The target is the putative holo-[acyl-carrier-protein] synthase of Schizosaccharomyces pombe.

Target sequence: MGLGIDILKISRISRLIQRSPEWEKNFLKKCLCENEIKKYNLIKSNSSLPRLSEQAKWLAVRWCVKEAVFKALQPNFRVYMSMMEYVRTPTGYPSVVIHDPRFPLSPVMVSVSHEEDLVVANALYLPSMPKT

Starting minibinder sequence: SEEARGQMELAADLLELHLEEQGPAIGRRFRSIFEPAAARADDVEDATRRFLDTVRRDKVPGAEFPVYFMRWQFLRPQ

Folding the sequences together gives this model.
């Protein structure tokens, strides 16, 4: 059983993604899975308003929760962030799917909160997660 | 390659994010190592590895996990 927590200022992500489209592209490629990259790009293409704060929050949540998951899996496993997908369960709760054959079922429970400029995420690694 | 250089620059910026008060100084030191290597087409990944080892060796407060994380996420195993 492992526990991970992370905290992040959304404004730090805002500043970084404004540096250049290239920086943003490299960030997406490193930190997001393919499905998440598609979702992010769709969100950007459907907005007629500059929504930098929403884009930064979207990315900050995913970075924060994925770092928390990485911490929770130590020392047993190491997983690239691009293999993790932050999703909502049918009941609306956040979850992380790991696209790695070692984890056919998600080995973690996650929770994320944000207020103003802060995102906080935690992750709990349960080696025998109950799944049906 | 240019993609590898982009990834190492990303790693430097994200490390700076983790290292609050000391972050700008650490970021400047990384870039002083990285930019000459990139200009000469040297092995920028190895230069990044040596830099991250330096941050750890200097016992920068709160840097141990961020360096470990960055090494895993951004660098190939040696």

Every structure and binding outcome described here is a computational prediction, not a measurement.

With E3->N, in the binder's first helix, the predicted association with the target seems to hold. E3 forms a salt bridge with target K29, while the shorter, neutral asparagine finds no lasting partner. That charge pair appears dispensable. The starting design remains the parent sequence, the one on which further edits are made.

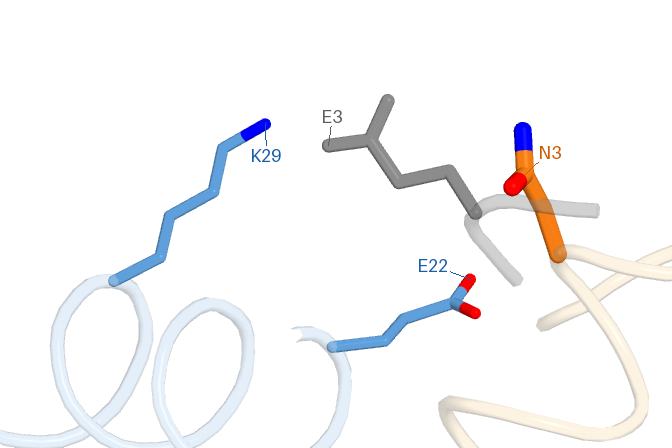
E3->N near target E22 and K29, with the old side chain in gray, the new one in orange and target residues in blue. The close-ups each come from a single predicted structure, whose polar contacts are dashed; the text follows the consensus of the predictions, so the two can differ.

Binding after L14->Q is predicted to be far weaker. L14, on the first helix, rests against target F27 and W63, and with glutamine there the binder cannot be placed reliably. The likely cause is the cost of burying a polar amide against aromatic rings. The leucine stays.

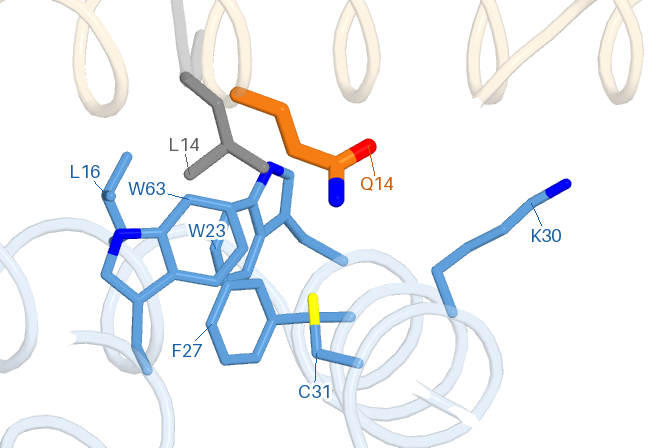
L14->Q among target residues including F27, K30, C31 and W63.

G6->L in the binder gives a design likely on par with the parent sequence. This first-helix glycine only grazes target N26, and leucine does little more, brushing target E22 as well. Elsewhere, binder Q73 gains packing against target Y80, while binder M70 leaves target W63. The added bulk seems to find nothing to fill, and the edit is set aside.

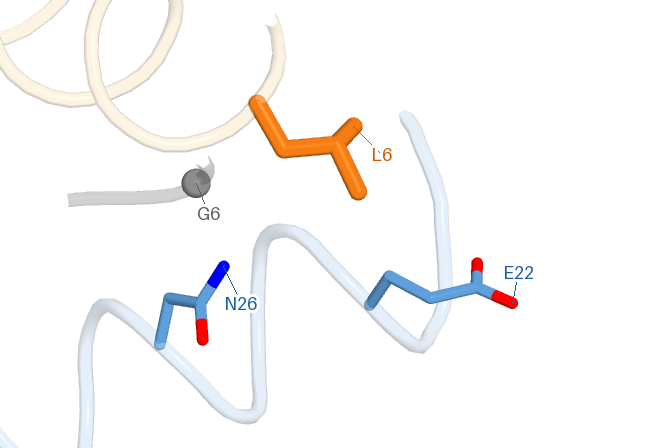
G6->L beside target E22 and N26.

With L10->D, the modelled association seems to deteriorate. L10, on the first helix, lies against target W23, N26, F27 and K30, and the aspartate design has no dependable bound arrangement. A short carboxylate probably cannot replace leucine's hydrophobic cover of the rings, even with a lysine nearby. L10 is retained.

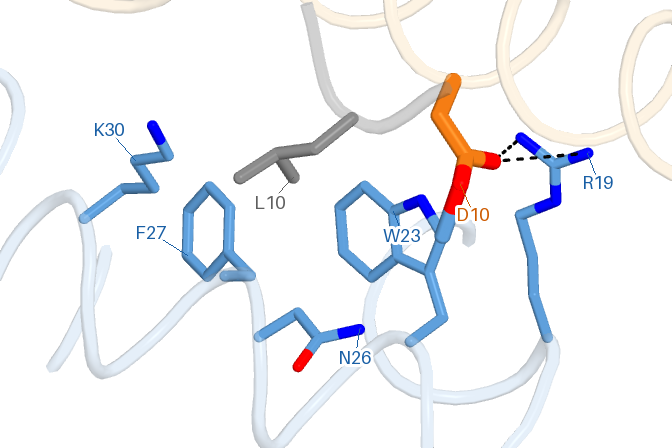
L10->D with target R19, W23, N26, F27 and K30.

Binding after F65->Q is expected to be weaker. From the binder's fourth helix, F65 packs against target E67, F70 and K71. With glutamine, the prediction settles on no clear complex, which suggests that this site needs the broad nonpolar face of a ring. The edit is dropped.

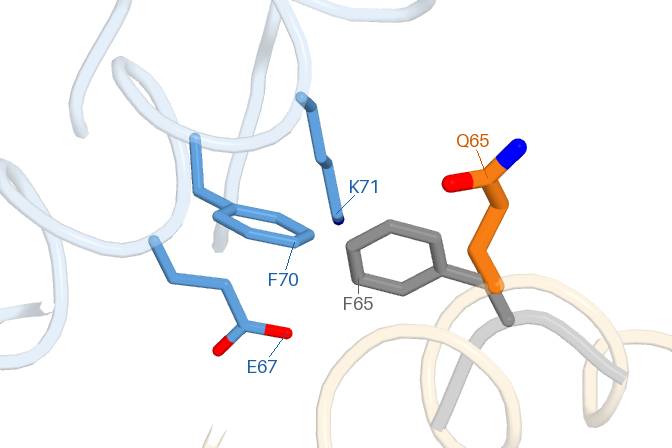
F65->Q next to target E67, F70 and K71.

L10->Y likely makes a poorer binder than the parent sequence, according to the prediction. The binder's placement becomes uncertain, so no new contacts can be compared with leucine's against target W23, N26, F27 and K30. Taken with the aspartate result, this suggests that size and shape matter here along with hydrophobicity. The leucine is again kept.

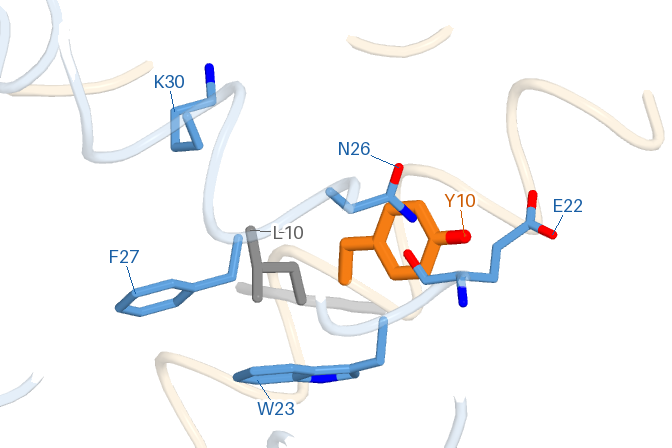
L10->Y laid onto the parent sequence's pose, with target E22, W23, N26, F27 and K30.

With E21->S, the predicted association seems to improve greatly. The glutamate, on the first helix, has no stable partner, whereas serine sits lightly against target D6, I7 and K71. Binder Q7 gains a hydrogen bond to target N26, binder E16 gains a salt bridge to target R12, and binder L17 shifts from target R12 to W63. Binder F65 loses its packing against target E67 and F70. Plausibly, removing a long acidic side chain near target D6 lets the helix seat better. This design becomes the parent sequence.

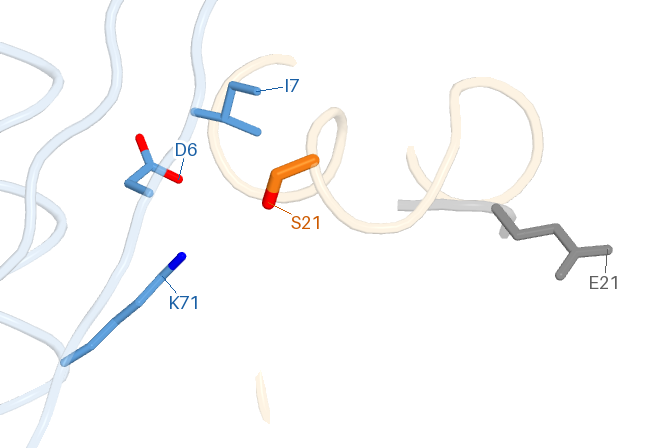
E21->S with target D6, I7 and K71, the old binder laid onto the new pose.

Computed binding after L14->M is about the same. Methionine keeps the contact with target W63 and trades target F27 for K30 and C31. Unlike glutamine, it preserves the nonpolar character of the position, which is probably why it is tolerated. The parent sequence is unchanged.

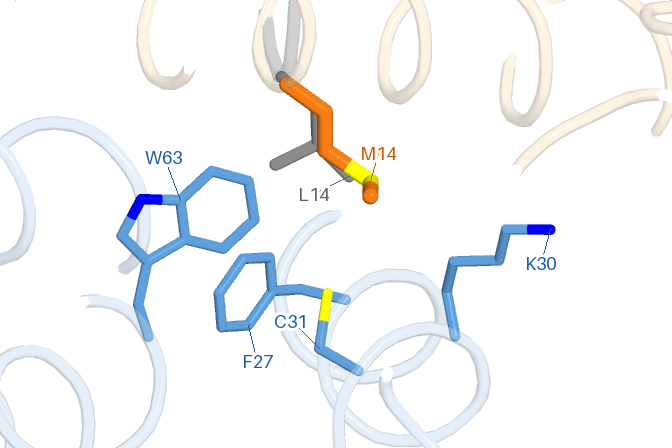
L14->M among target F27, K30, C31 and W63.

W72->D, on the fourth helix, yields what is predicted to be a better binder than the parent sequence. Tryptophan spreads over target F70, Q74, P75, F77 and R78, with a backbone hydrogen bond to that arginine. Aspartate still touches target F70 and R78, and adds a salt bridge to R78 and a hydrogen bond to Q74. Binder S21 also gains a hydrogen bond to target K71, and binder F65 packs against target K71 and Q74. Matching the charge and polarity of this target loop appears to be worth more than covering it with a large ring. The edit is carried forward.

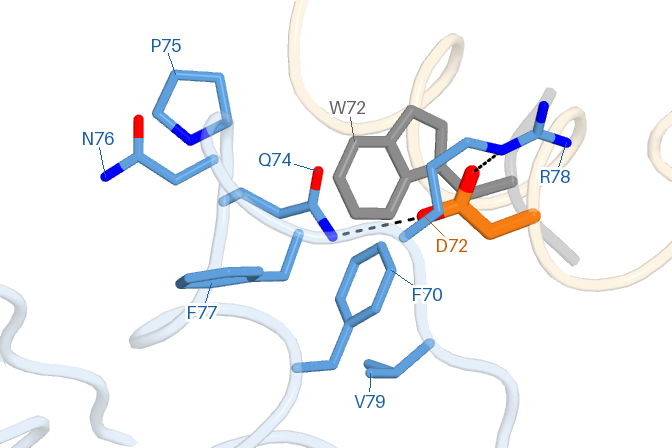
W72->D beside target F70 and the stretch from Q74 to V79.

With F74->L, the modelled association seems to deteriorate sharply. Binder F74, on the fourth helix, lies against target K30, which leucine hardly reaches. The backbone hydrogen bond from neighbouring binder Q73 to K30 also disappears, as does the packing of binder F65 against target K71 and Q74. The ring may therefore brace much of this helix against the target, and it stays.

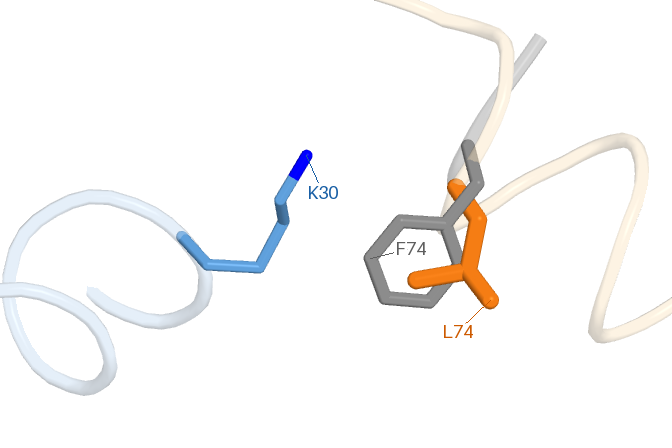
F74->L next to target K30.

Binding after D13->E is predicted to be weaker. D13, on the first helix, packs against target L16 and W23, pairs with target R19 and hydrogen-bonds to W23. Glutamate keeps the packing and the salt bridge but loses the hydrogen bond, and it takes over target R12 from binder E16. New contacts appear too, from binder L14, L17 and R71 to target K30, R12 and Q74 respectively, so the contacts do not clearly explain the decline. The shorter acid may simply fit target W23 better. D13 is retained.

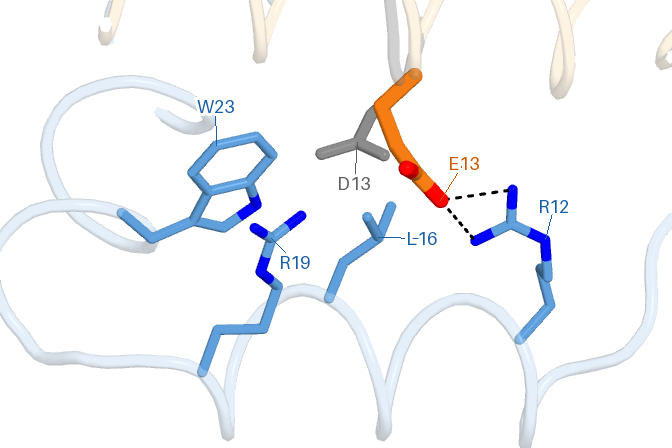
D13->E with target R12, L16, R19 and W23.

Y68->N leaves the binder likely on par with the parent sequence in the prediction. This fourth-helix tyrosine rests on target Q74 and P75, while asparagine only skims target F70 and Q74. Binder F65 also comes away from target K71 and Q74. The thinner packing costs little, which hints that the same F65 loss is not enough to explain the F74->L result. The edit is not adopted.

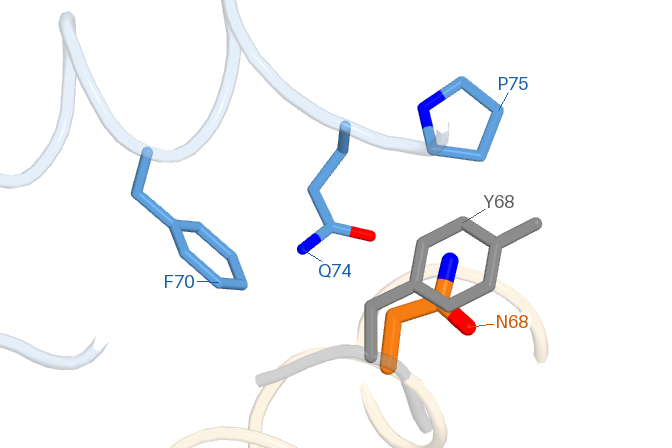
Y68->N near target F70, Q74 and P75.

With L14->M and L19->A together, the predicted association seems to improve. Methionine again exchanges target F27 for K30 and C31 while holding W63. Binder position 19, also on the first helix, makes no lasting target contact as either residue. Binder D72 gains a hydrogen bond to the backbone of target V79, and binder H18 loses its packing against target F70. L14->M alone is neutral on an earlier parent sequence and L19->A is not tested alone, so neither can take the credit. Both enter the parent sequence.

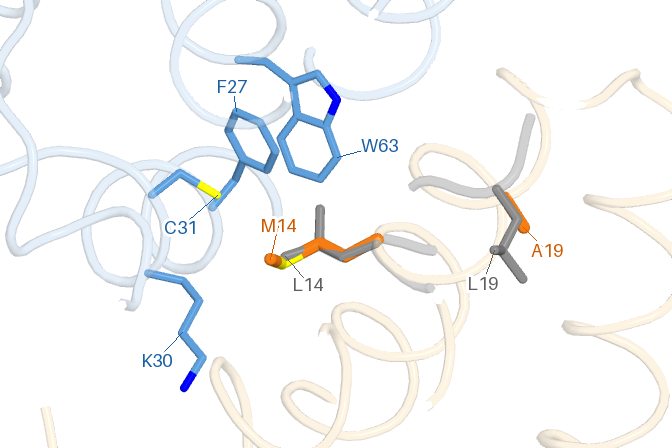
L14->M and L19->A, with target F27, K30, C31 and W63.

Binding after E16->Q and R71->L is expected to be weaker. By now binder E16, on the first helix, only brushes target R12, and glutamine does likewise. On the fourth helix, leucine keeps the backbone hydrogen bond that binder R71 makes to target R78 and removes a close pairing of positive charges, but it gives up the packing against R78. The hydrogen bond from binder D72 to target V79 goes as well. The cost cannot be assigned to either edit, and both are dropped.

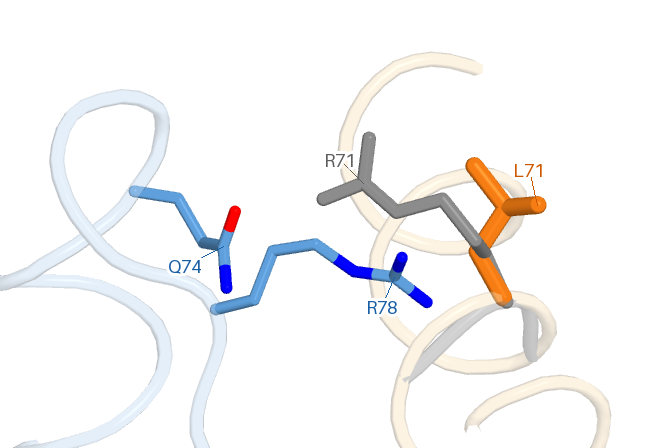
R71->L beside target Q74 and R78.

S21->D gives what is computed to be a far poorer binder than the parent sequence. Serine here hydrogen-bonds to target D6 and K71, whereas aspartate holds on to nothing. Binder E9 also loses a salt bridge with target R19, and binder Y68 leaves target P75. Both acids tried at this position fare much worse than serine, which points to repulsion from target D6 and not just side-chain length. S21 stays.

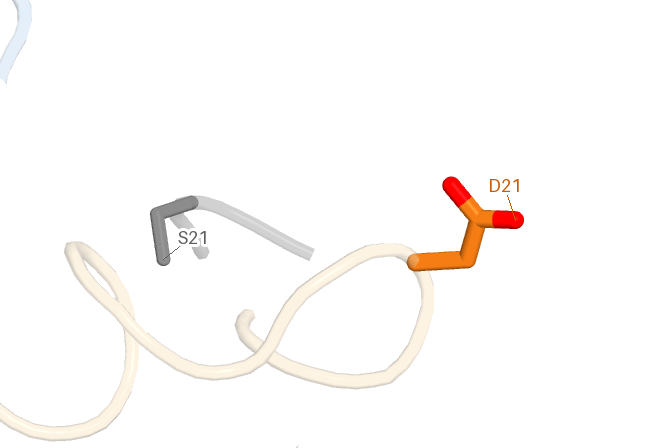
S21->D, the old binder laid onto the new pose, with no target residue near enough to draw.

With F65->Y, the modelled association seems to hold. Tyrosine keeps the packing against target K71 and Q74 and adds a hydrogen bond to the K71 backbone. Binder L17 gains contact with target I13, while the links from binder E9 to target R19 and from binder D72 to target V79 are lost. Either aromatic ring appears to serve where glutamine does not. The parent sequence keeps F65.

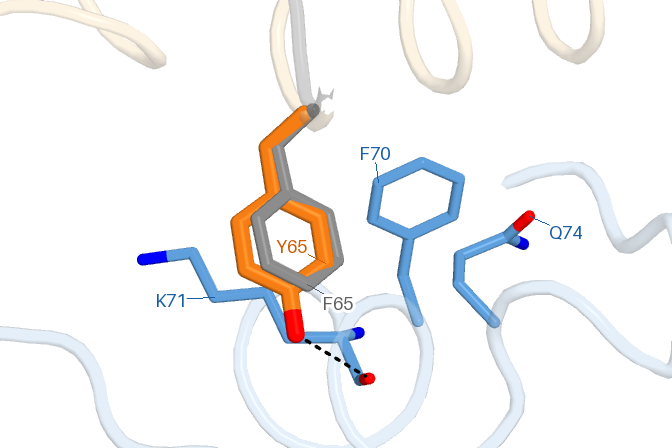
F65->Y with target F70, K71 and Q74.

Predicted binding after E2->R is about the same. E2, at the start of the first helix, has no steady partner, and arginine reaches target E22 to form a salt bridge. A charge pair at the rim is probably too exposed to water to add much. The edit is set aside.

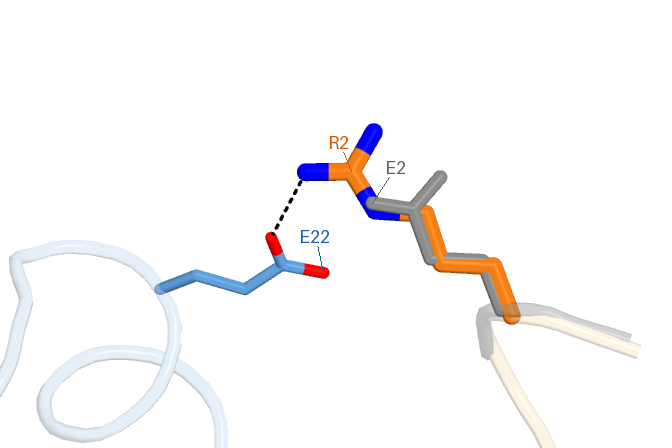
E2->R next to target E22.

Q78->T in the binder is likely on par with the parent sequence, by the prediction. The glutamine, in the C-terminal loop, makes only glancing contact with target Y80, and threonine makes none that persists. Little seems to depend on this position, and Q78 remains.

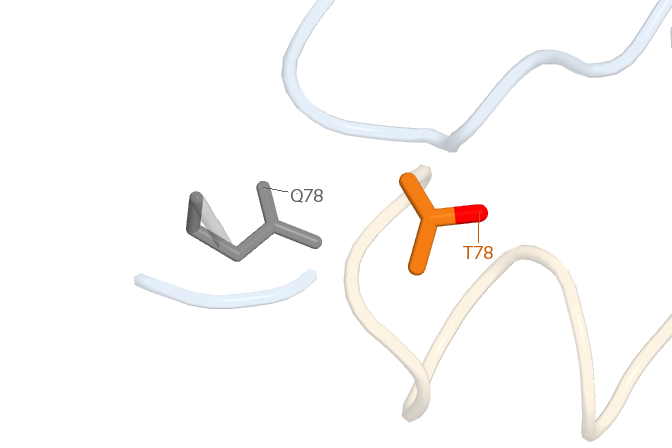
Q78->T, the old binder laid onto the new pose, with no target residue within drawing distance.

With E20->Y and F74->Q, the predicted association seems to deteriorate severely. In the parent sequence, E20 on the first helix lies along target R12 and forms a salt bridge with it, while binder F74 covers target K30. The edited binder has no reliable placement. The F74->L result makes the missing phenylalanine a plausible cause, but the share of E20->Y is unknown. Neither edit is kept.

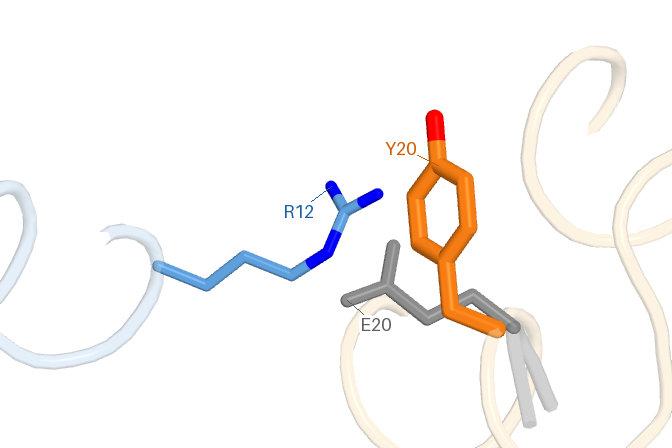
E20->Y beside target R12.

The best design overall carries L14->M, L19->A, E21->S and W72->D. It is predicted to bind far better than the starting design, and its interface is modelled with confidence.

Final sequence: SEEARGQMELAADMLELHAESQGPAIGRRFRSIFEPAAARADDVEDATRRFLDTVRRDKVPGAEFPVYFMRDQFLRPQ

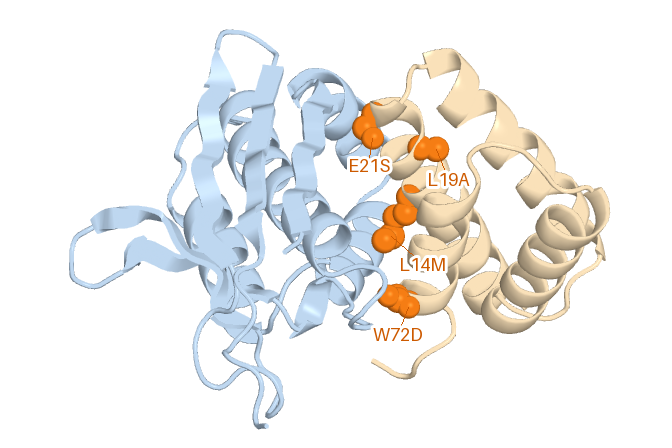
The whole final complex, with the target in pale blue, the binder in pale orange and the side chains that differ from the start as orange spheres.

The predictions favor a binder that meets this target with its first and fourth helices. On the first, they favor medium-sized nonpolar side chains against target W23, F27 and W63: leucine at binder position 10, and leucine or methionine at 14. Around these belong aspartate at 13, facing target R19 and W23, and a small neutral hydrogen-bonding residue, serine, at 21, between target D6 and K71. On the fourth helix they favor an aromatic ring at 65, aspartate at 72 to pair with target R78, and phenylalanine at 74 over target K30. Binder L17, H18, F69 and Q73 also sit in the interface, but their preferences are untested.

The predictions disfavor an acid at binder position 21, glutamine at 14 or 65, aspartate or tyrosine at 10, a longer acid at 13, and loss of the ring at 74. Binder E16, E20 and R71 are best left alone, though the evidence comes only from paired edits. The edits tried at binder positions 2, 3, 6, 68 and 78 make little predicted difference, even when they add or remove a salt bridge.